User: The target is a GTP-binding protein from Candidatus Lokiarchaeota.

Target sequence: MKQYSFKILLLGAPAVGKTSILYRFVKNEFSRDYITTIGINYLIKEITLESKNIAKLVIWDVAGQKKFKFLHKQYYEGTQGALIIFDLTRLNTYEEIEQWLSEMFGILNENIPFIIIGNKLDLVKDVSRSIDNKVVREYAEGKDSIYIETSAKTGENVEEAFRELTQRMIKYAS

Starting minibinder: SEEREKMKEEIEETYEEFQELLQEYAEKEEKAETEEEEKEVKKLEKKIIKKYKKLDKLAMAFQQ

Reply: Every structure and effect on binding described here is computed, not measured.

User: The first round is K8V/E45Y/D56W/Q63I. Binder Lys8 touches target Phe30, Glu45 touches Phe70, Asp56 bonds to Lys7 and Trp60, and Gln63 meets Lys56 through Val58. True or false: predicted binding changes very little.

Reply: False; predicted binding deteriorates, so the starting design stays. Binder Val8 loses Phe30, Trp56 forfeits the Lys7 salt bridge and Trp60 hydrogen bond, and the binder shifts. These losses may outweigh Ile63's added packing.

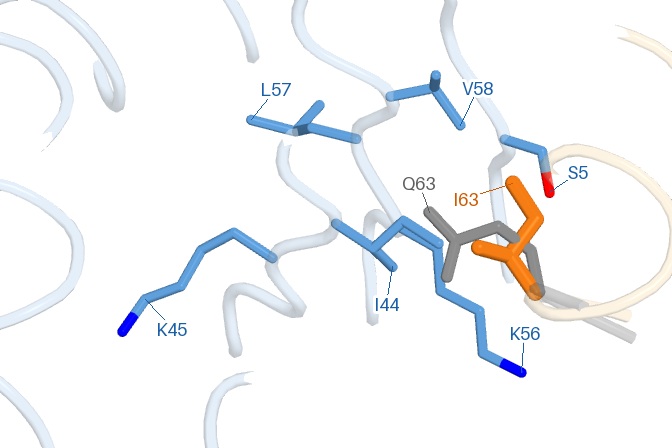
Q63I, old side chain gray and new orange, with target residues including Ser5, Ile44 and Val58 in blue. Each close-up shows one of several predicted models, with close polar atoms joined by dashes; the text counts only contacts that most of the models share.

User: Binder Gln23 and Ala26 graze target Ile38 and Lys67 respectively, Lys43 has no stable partner, and Ala59 touches Tyr42 and Val58. Is Q23M/A26V/K43R/A59Q an improvement?

Reply: Yes, a predicted improvement, and all four carry forward. Binder Val26 reaches target Phe68, while Gln59 hydrogen-bonds to Tyr42 and adds Ile44. These two probably matter most, since Met23 and Arg43 make no lasting contact.

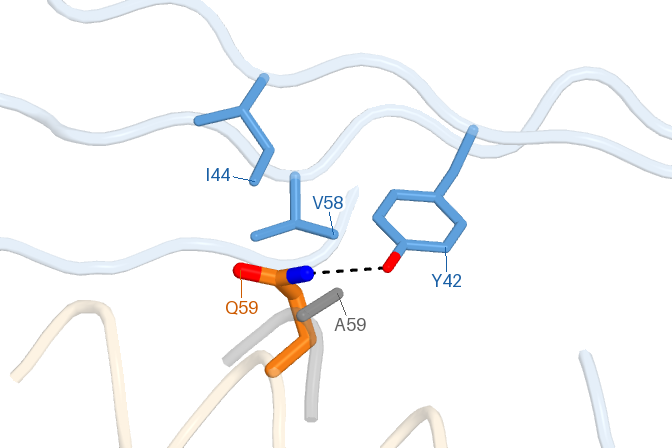
A59Q beside target Tyr42, Ile44 and Val58.

User: Binder Tyr52 hydrogen-bonds to target Lys7 and lies against Trp60, Leu71, Gln74 and Tyr75; Gln59 bonds to Tyr42. Classify Y52E/Q59I as affinity-enhancing, affinity-reducing or neutral.

Reply: Strongly affinity-reducing, by prediction. Glu52 keeps only target Gln74 and Tyr75, and Ile59 cannot hydrogen-bond to Tyr42. A carboxylate probably suits the largely hydrophobic patch around position 52 poorly.

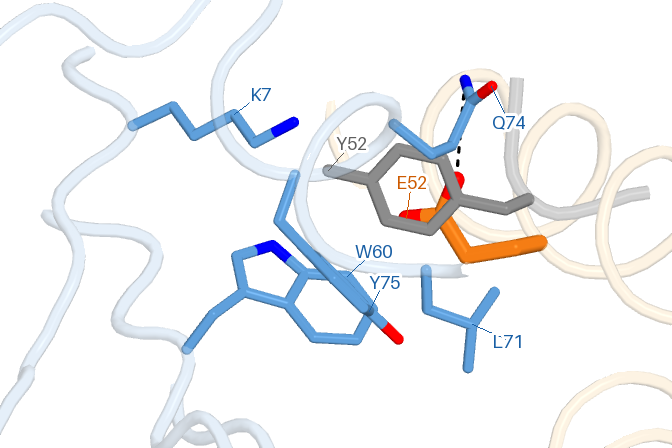
Y52E with target Lys7, Trp60, Leu71, Gln74 and Tyr75.

User: Binder Leu55 rests on target Tyr42 and Trp60, and Gln63 on Ile44 and Lys56. Is L55Y/Q63F a downgrade from the best design so far?

Reply: Yes, a large predicted downgrade. Both rings keep those partners, but binder Ile49 and Tyr52 lose target Leu71. The extra bulk may disturb how the second helix sits.

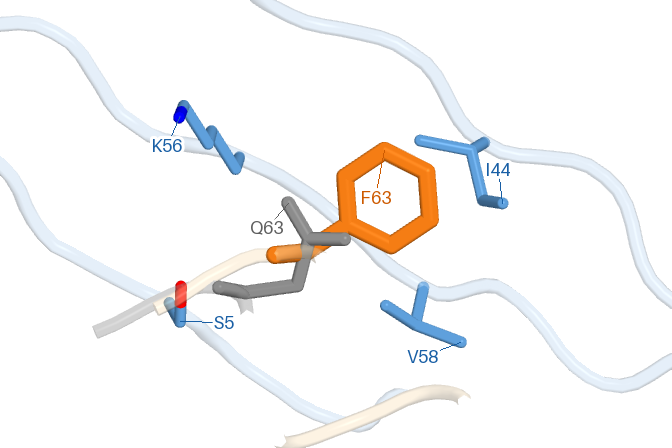
Q63F near target Ser5, Ile44, Lys56 and Val58.

User: Binder Tyr52 bonds to target Lys7, and Gln63 meets Ser5, Ile44 and Lys56. What's the likely effect of Y52L/Q63I?

Reply: A predicted gain in binding, and both substitutions are kept. Leu52 gives up the Lys7 bond but retains target Trp60, Leu71, Gln74 and Tyr75, while Ile63 adds packing against Ser5 and Val58. Medium-sized aliphatic side chains seem to fit here, though neither earns the credit alone.

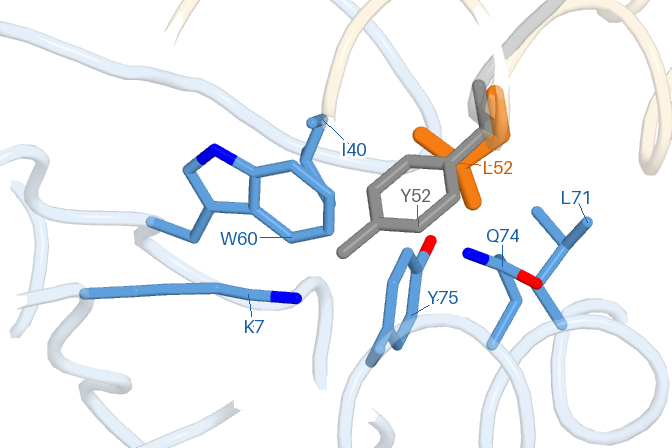
Y52L among target Trp60, Leu71, Gln74 and Tyr75.

User: Binder Glu9 has no regular partner, and Lys53 touches target Gln74. How would E9K/K53R change engagement?

Reply: It leaves predicted engagement about unchanged and is not adopted. Lys9 stays free, and Arg53 hydrogen-bonds to target Gln74, perhaps merely replacing a bond to water.

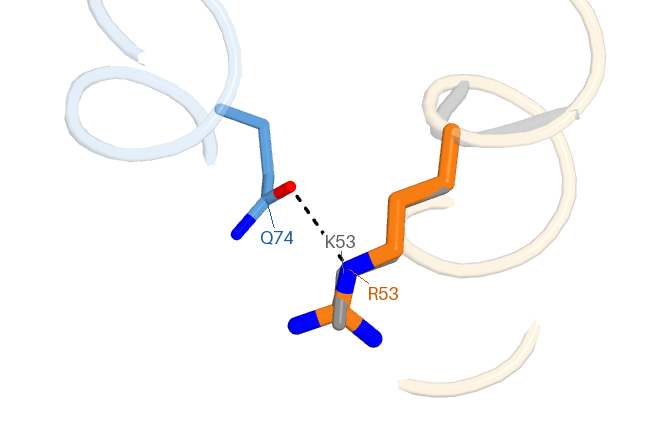
K53R beside target Gln74.

User: The next round is Y15W/F18E/V26A/L55F. Binder Tyr15 meets target Ile40 and Tyr42, Phe18 touches Ile40 and Leu71, Val26 touches Phe68, and Leu55 grazes Ile40. True or false: predicted binding changes very little.

Reply: False; it deteriorates in the prediction. Trp15 preserves its contacts and Phe55 gains target Tyr42 and Trp60, but Glu18 disengages and Ala26 loses Phe68. Reduced hydrophobic packing along the first helix is a plausible cause.

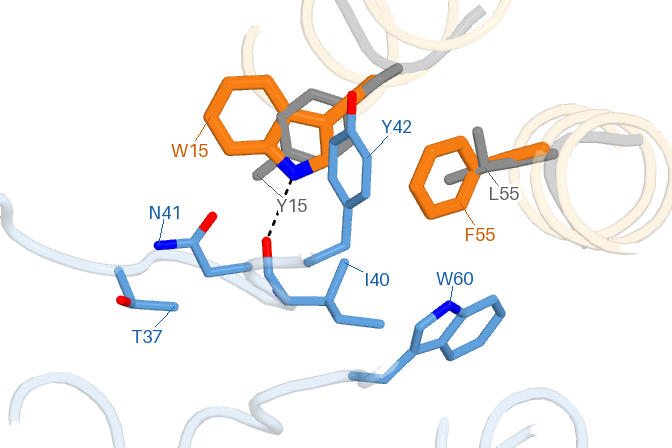
Y15W/L55F with target Ile40, Tyr42 and Trp60.

User: Binder Ile48 and Ile49 share target Phe70, and Ile48 also touches Leu71. Does I48Y/I49V improve on the best design so far?

Reply: No, a predicted step backward. Tyr48 keeps both partners and Val49 moves to target Gln74, while binder Phe18, Val26 and Glu45 lose contacts in this region. The larger ring may crowd its neighbours.

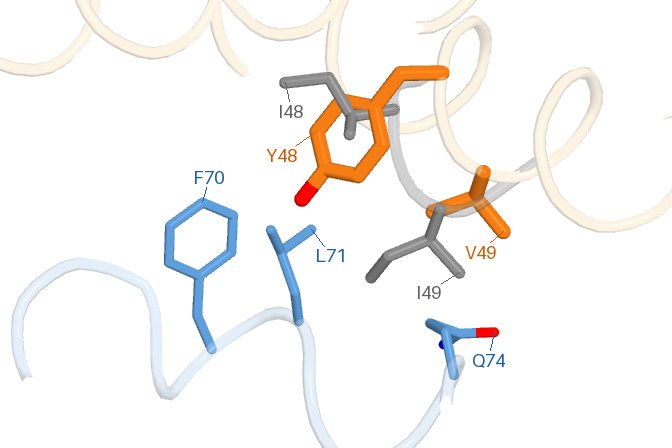
I48Y/I49V against target Phe70, Leu71 and Gln74.

User: Binder Glu45 touches target Phe70; Gln59 lies on Tyr42 and Val58 and now hydrogen-bonds to Trp60. How would you classify E45I/Q59F?

Reply: Predicted to be sharply affinity-reducing. The binder cannot be placed reliably on the target, so no contacts can explain the loss.

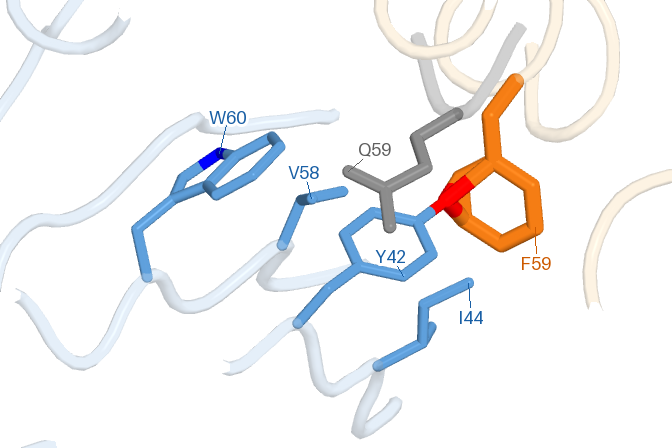
Q59F with target Tyr42, Ile44, Val58 and Trp60.

User: Binder Leu52 touches target Trp60, Leu71, Gln74 and Tyr75, and Gln59 bonds to Trp60. Should L52I/Q59E be considered a downgrade?

Reply: Yes, a computed downgrade. Ile52 trades target Leu71 for Ile40, while Glu59 keeps glutamine's contacts. Either the altered branching or the new charge could be responsible.

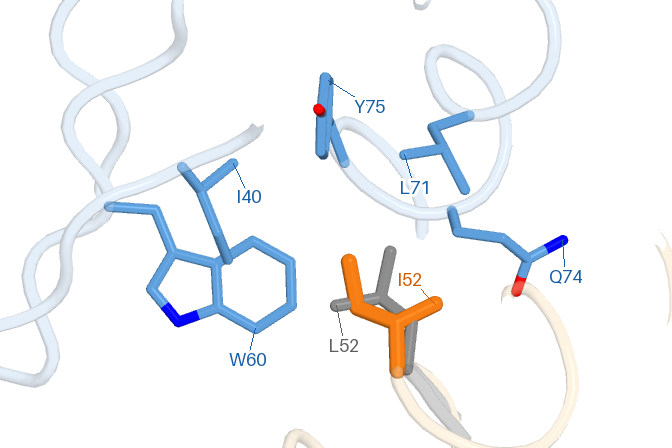
L52I among target Ile40, Trp60, Leu71 and Tyr75.

User: Binder Glu45 touches target Phe70, Asp56 forms a salt bridge with Lys7, and Ile63 covers Ser5, Ile44, Lys56 and Val58. What's the likely effect of E45V/D56F/I63M?

Reply: A loss in binding is expected. Val45 and Met63 keep most contacts, and Phe56 reaches target Gln74 and Tyr75 but sacrifices the salt bridge. As with tryptophan earlier, a ring may deprive Lys7 of a polar partner.

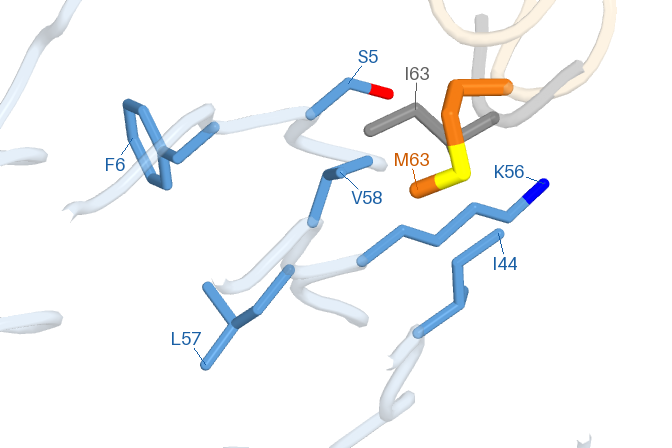
I63M near target Ser5, Ile44, Lys56 and Val58.

User: Binder Glu12 skims target Tyr42, while Tyr25 and Glu45 lean on Phe70. How would E12W/Y25L/E45D change engagement?

Reply: It weakens modelled engagement. Trp12 finds no stable partner, and the smaller Leu25 and Asp45 still touch target Phe70, so the contacts offer no clear explanation.

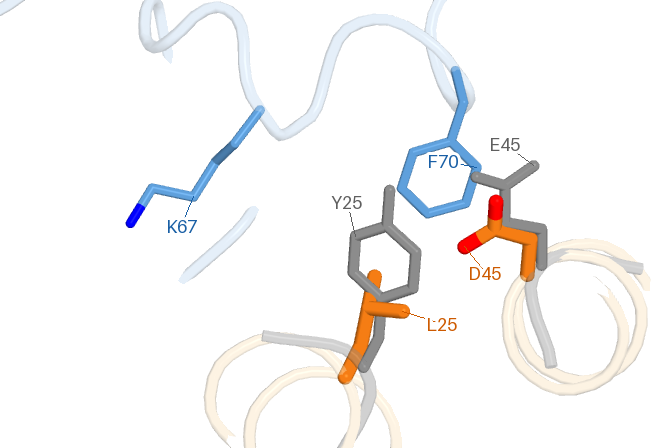
Y25L/E45D beside target Lys67 and Phe70.

User: Binder Leu52 occupies the target's Trp60 patch, Met60 brushes Lys7, Val58 and Gln80, and Phe62 touches Ile44. True or false: L52M/M60D/F62D changes predicted binding very little.

Reply: False; predicted binding deteriorates greatly. Met52 keeps leucine's partners, but Asp60 disengages, Asp62 leaves target Ile44 to pair with Lys56, and the binder repositions. The two acids probably match this hydrophobic strand surface badly.

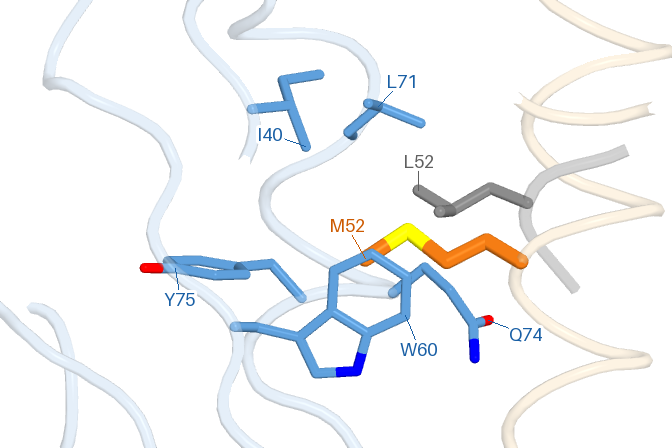
L52M among target Trp60, Leu71, Gln74 and Tyr75.

User: Binder Ile11 touches target Tyr42, Leu22 touches Ile38 and Phe68, and Lys53 touches Gln74. Is I11W/L22M/K53Q an improvement?

Reply: No, a large predicted step backward. Trp11 adds target Ile35, Met22 adds Leu71, and Gln53 hydrogen-bonds to Gln74. However, binder Tyr15 loses its Ile40 bond and Tyr42 packing, and Phe18 loses Leu71, suggesting that the new side chains unseat useful neighbours.

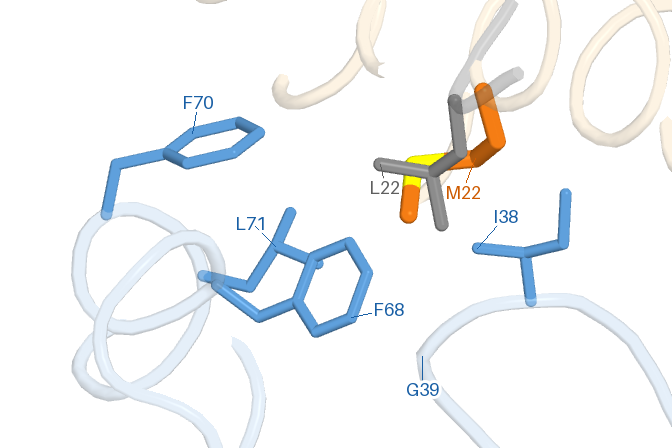
L22M with target Ile38, Phe68 and Leu71.

User: Binder Ile48 touches target Phe70 and Leu71, Lys53 touches Gln74, and Asp56 pairs with Lys7 beside Trp60. Classify I48S/K53A/D56Q.

Reply: Affinity-enhancing in the prediction, and all three carry forward. Gln56 hydrogen-bonds to target Lys7 and the Glu77 backbone, Ser48 keeps Phe70, and Ala53 hardly reaches Gln74. An amide can both accept and donate hydrogen bonds, which may explain the gain, though this round does not isolate it.

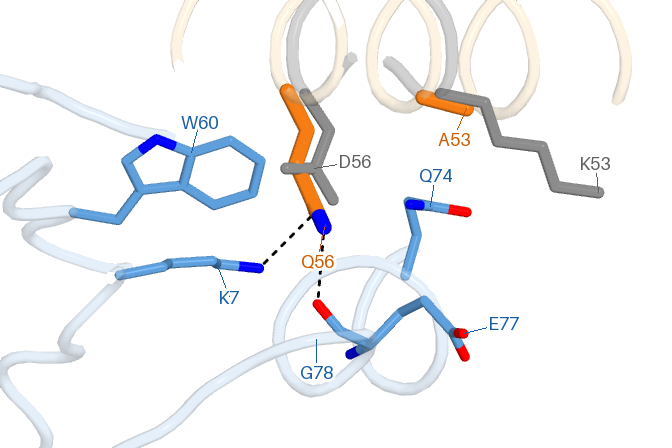
D56Q/K53A with target Lys7, Trp60, Gln74 and Glu77.

User: Binder Val26 touches target Phe68, Glu45 touches Phe70, and Gln64 grazes Ser5 and Lys56. Is V26L/E45Q/Q64E a downgrade?

Reply: No, essentially a lateral move by prediction, and it is not kept. Leu26 adds target Lys67, Gln45 retains Phe70, and Glu64 remains peripheral, so the main contacts appear little altered.

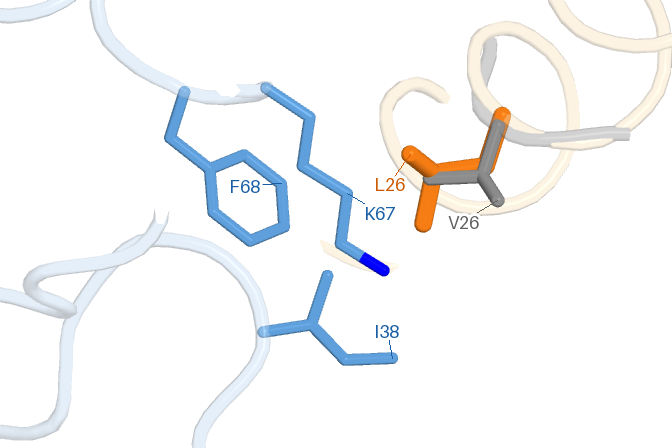
V26L near target Ile38, Lys67 and Phe68.

User: Which design is best overall?

Reply: The one carrying Q23M/A26V/K43R/I48S/Y52L/K53A/D56Q/A59Q/Q63I, which is predicted to bind far better than the start, with a confidently modelled interface.

Its sequence: SEEREKMKEEIEETYEEFQELLMEYVEKEEKAETEEEEKEVKRLEKKSIKKLAKLQKLQMAFIQ

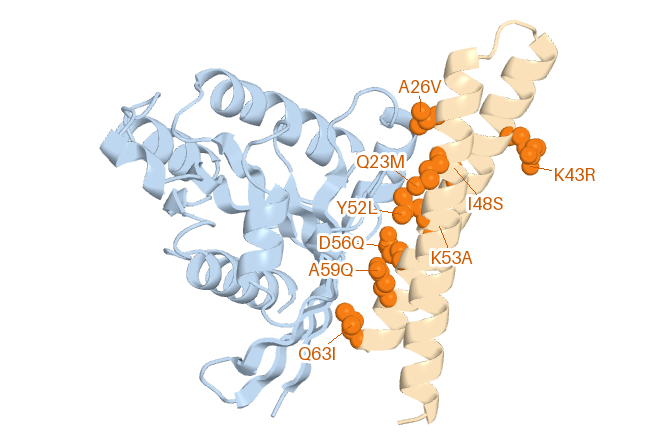
The final complex, target pale blue and binder pale orange, with substituted side chains as orange spheres.

User: What does this target want from a binder?

Reply: The predictions favor moderately sized hydrophobic residues and well-placed amides on the binder's second helix: Leu52 against target Trp60 and Tyr75, Phe62 and Ile63 around Ile44, Met60 on Val58, Gln56 bonding to Lys7 and Glu77, and Gln59 bonding to Trp60. On the first helix, they favor Tyr15 at the target's Ile40 backbone, with Phe18, Leu22, Tyr25 and Val26 covering target Phe68, Phe70 and Leu71.

They disfavor designs with acids at binder positions 18, 52, 59, 60 or 62, or rings at 48, 55, 56 or 59. Because the substitutions come in groups, each single-position preference remains an inference.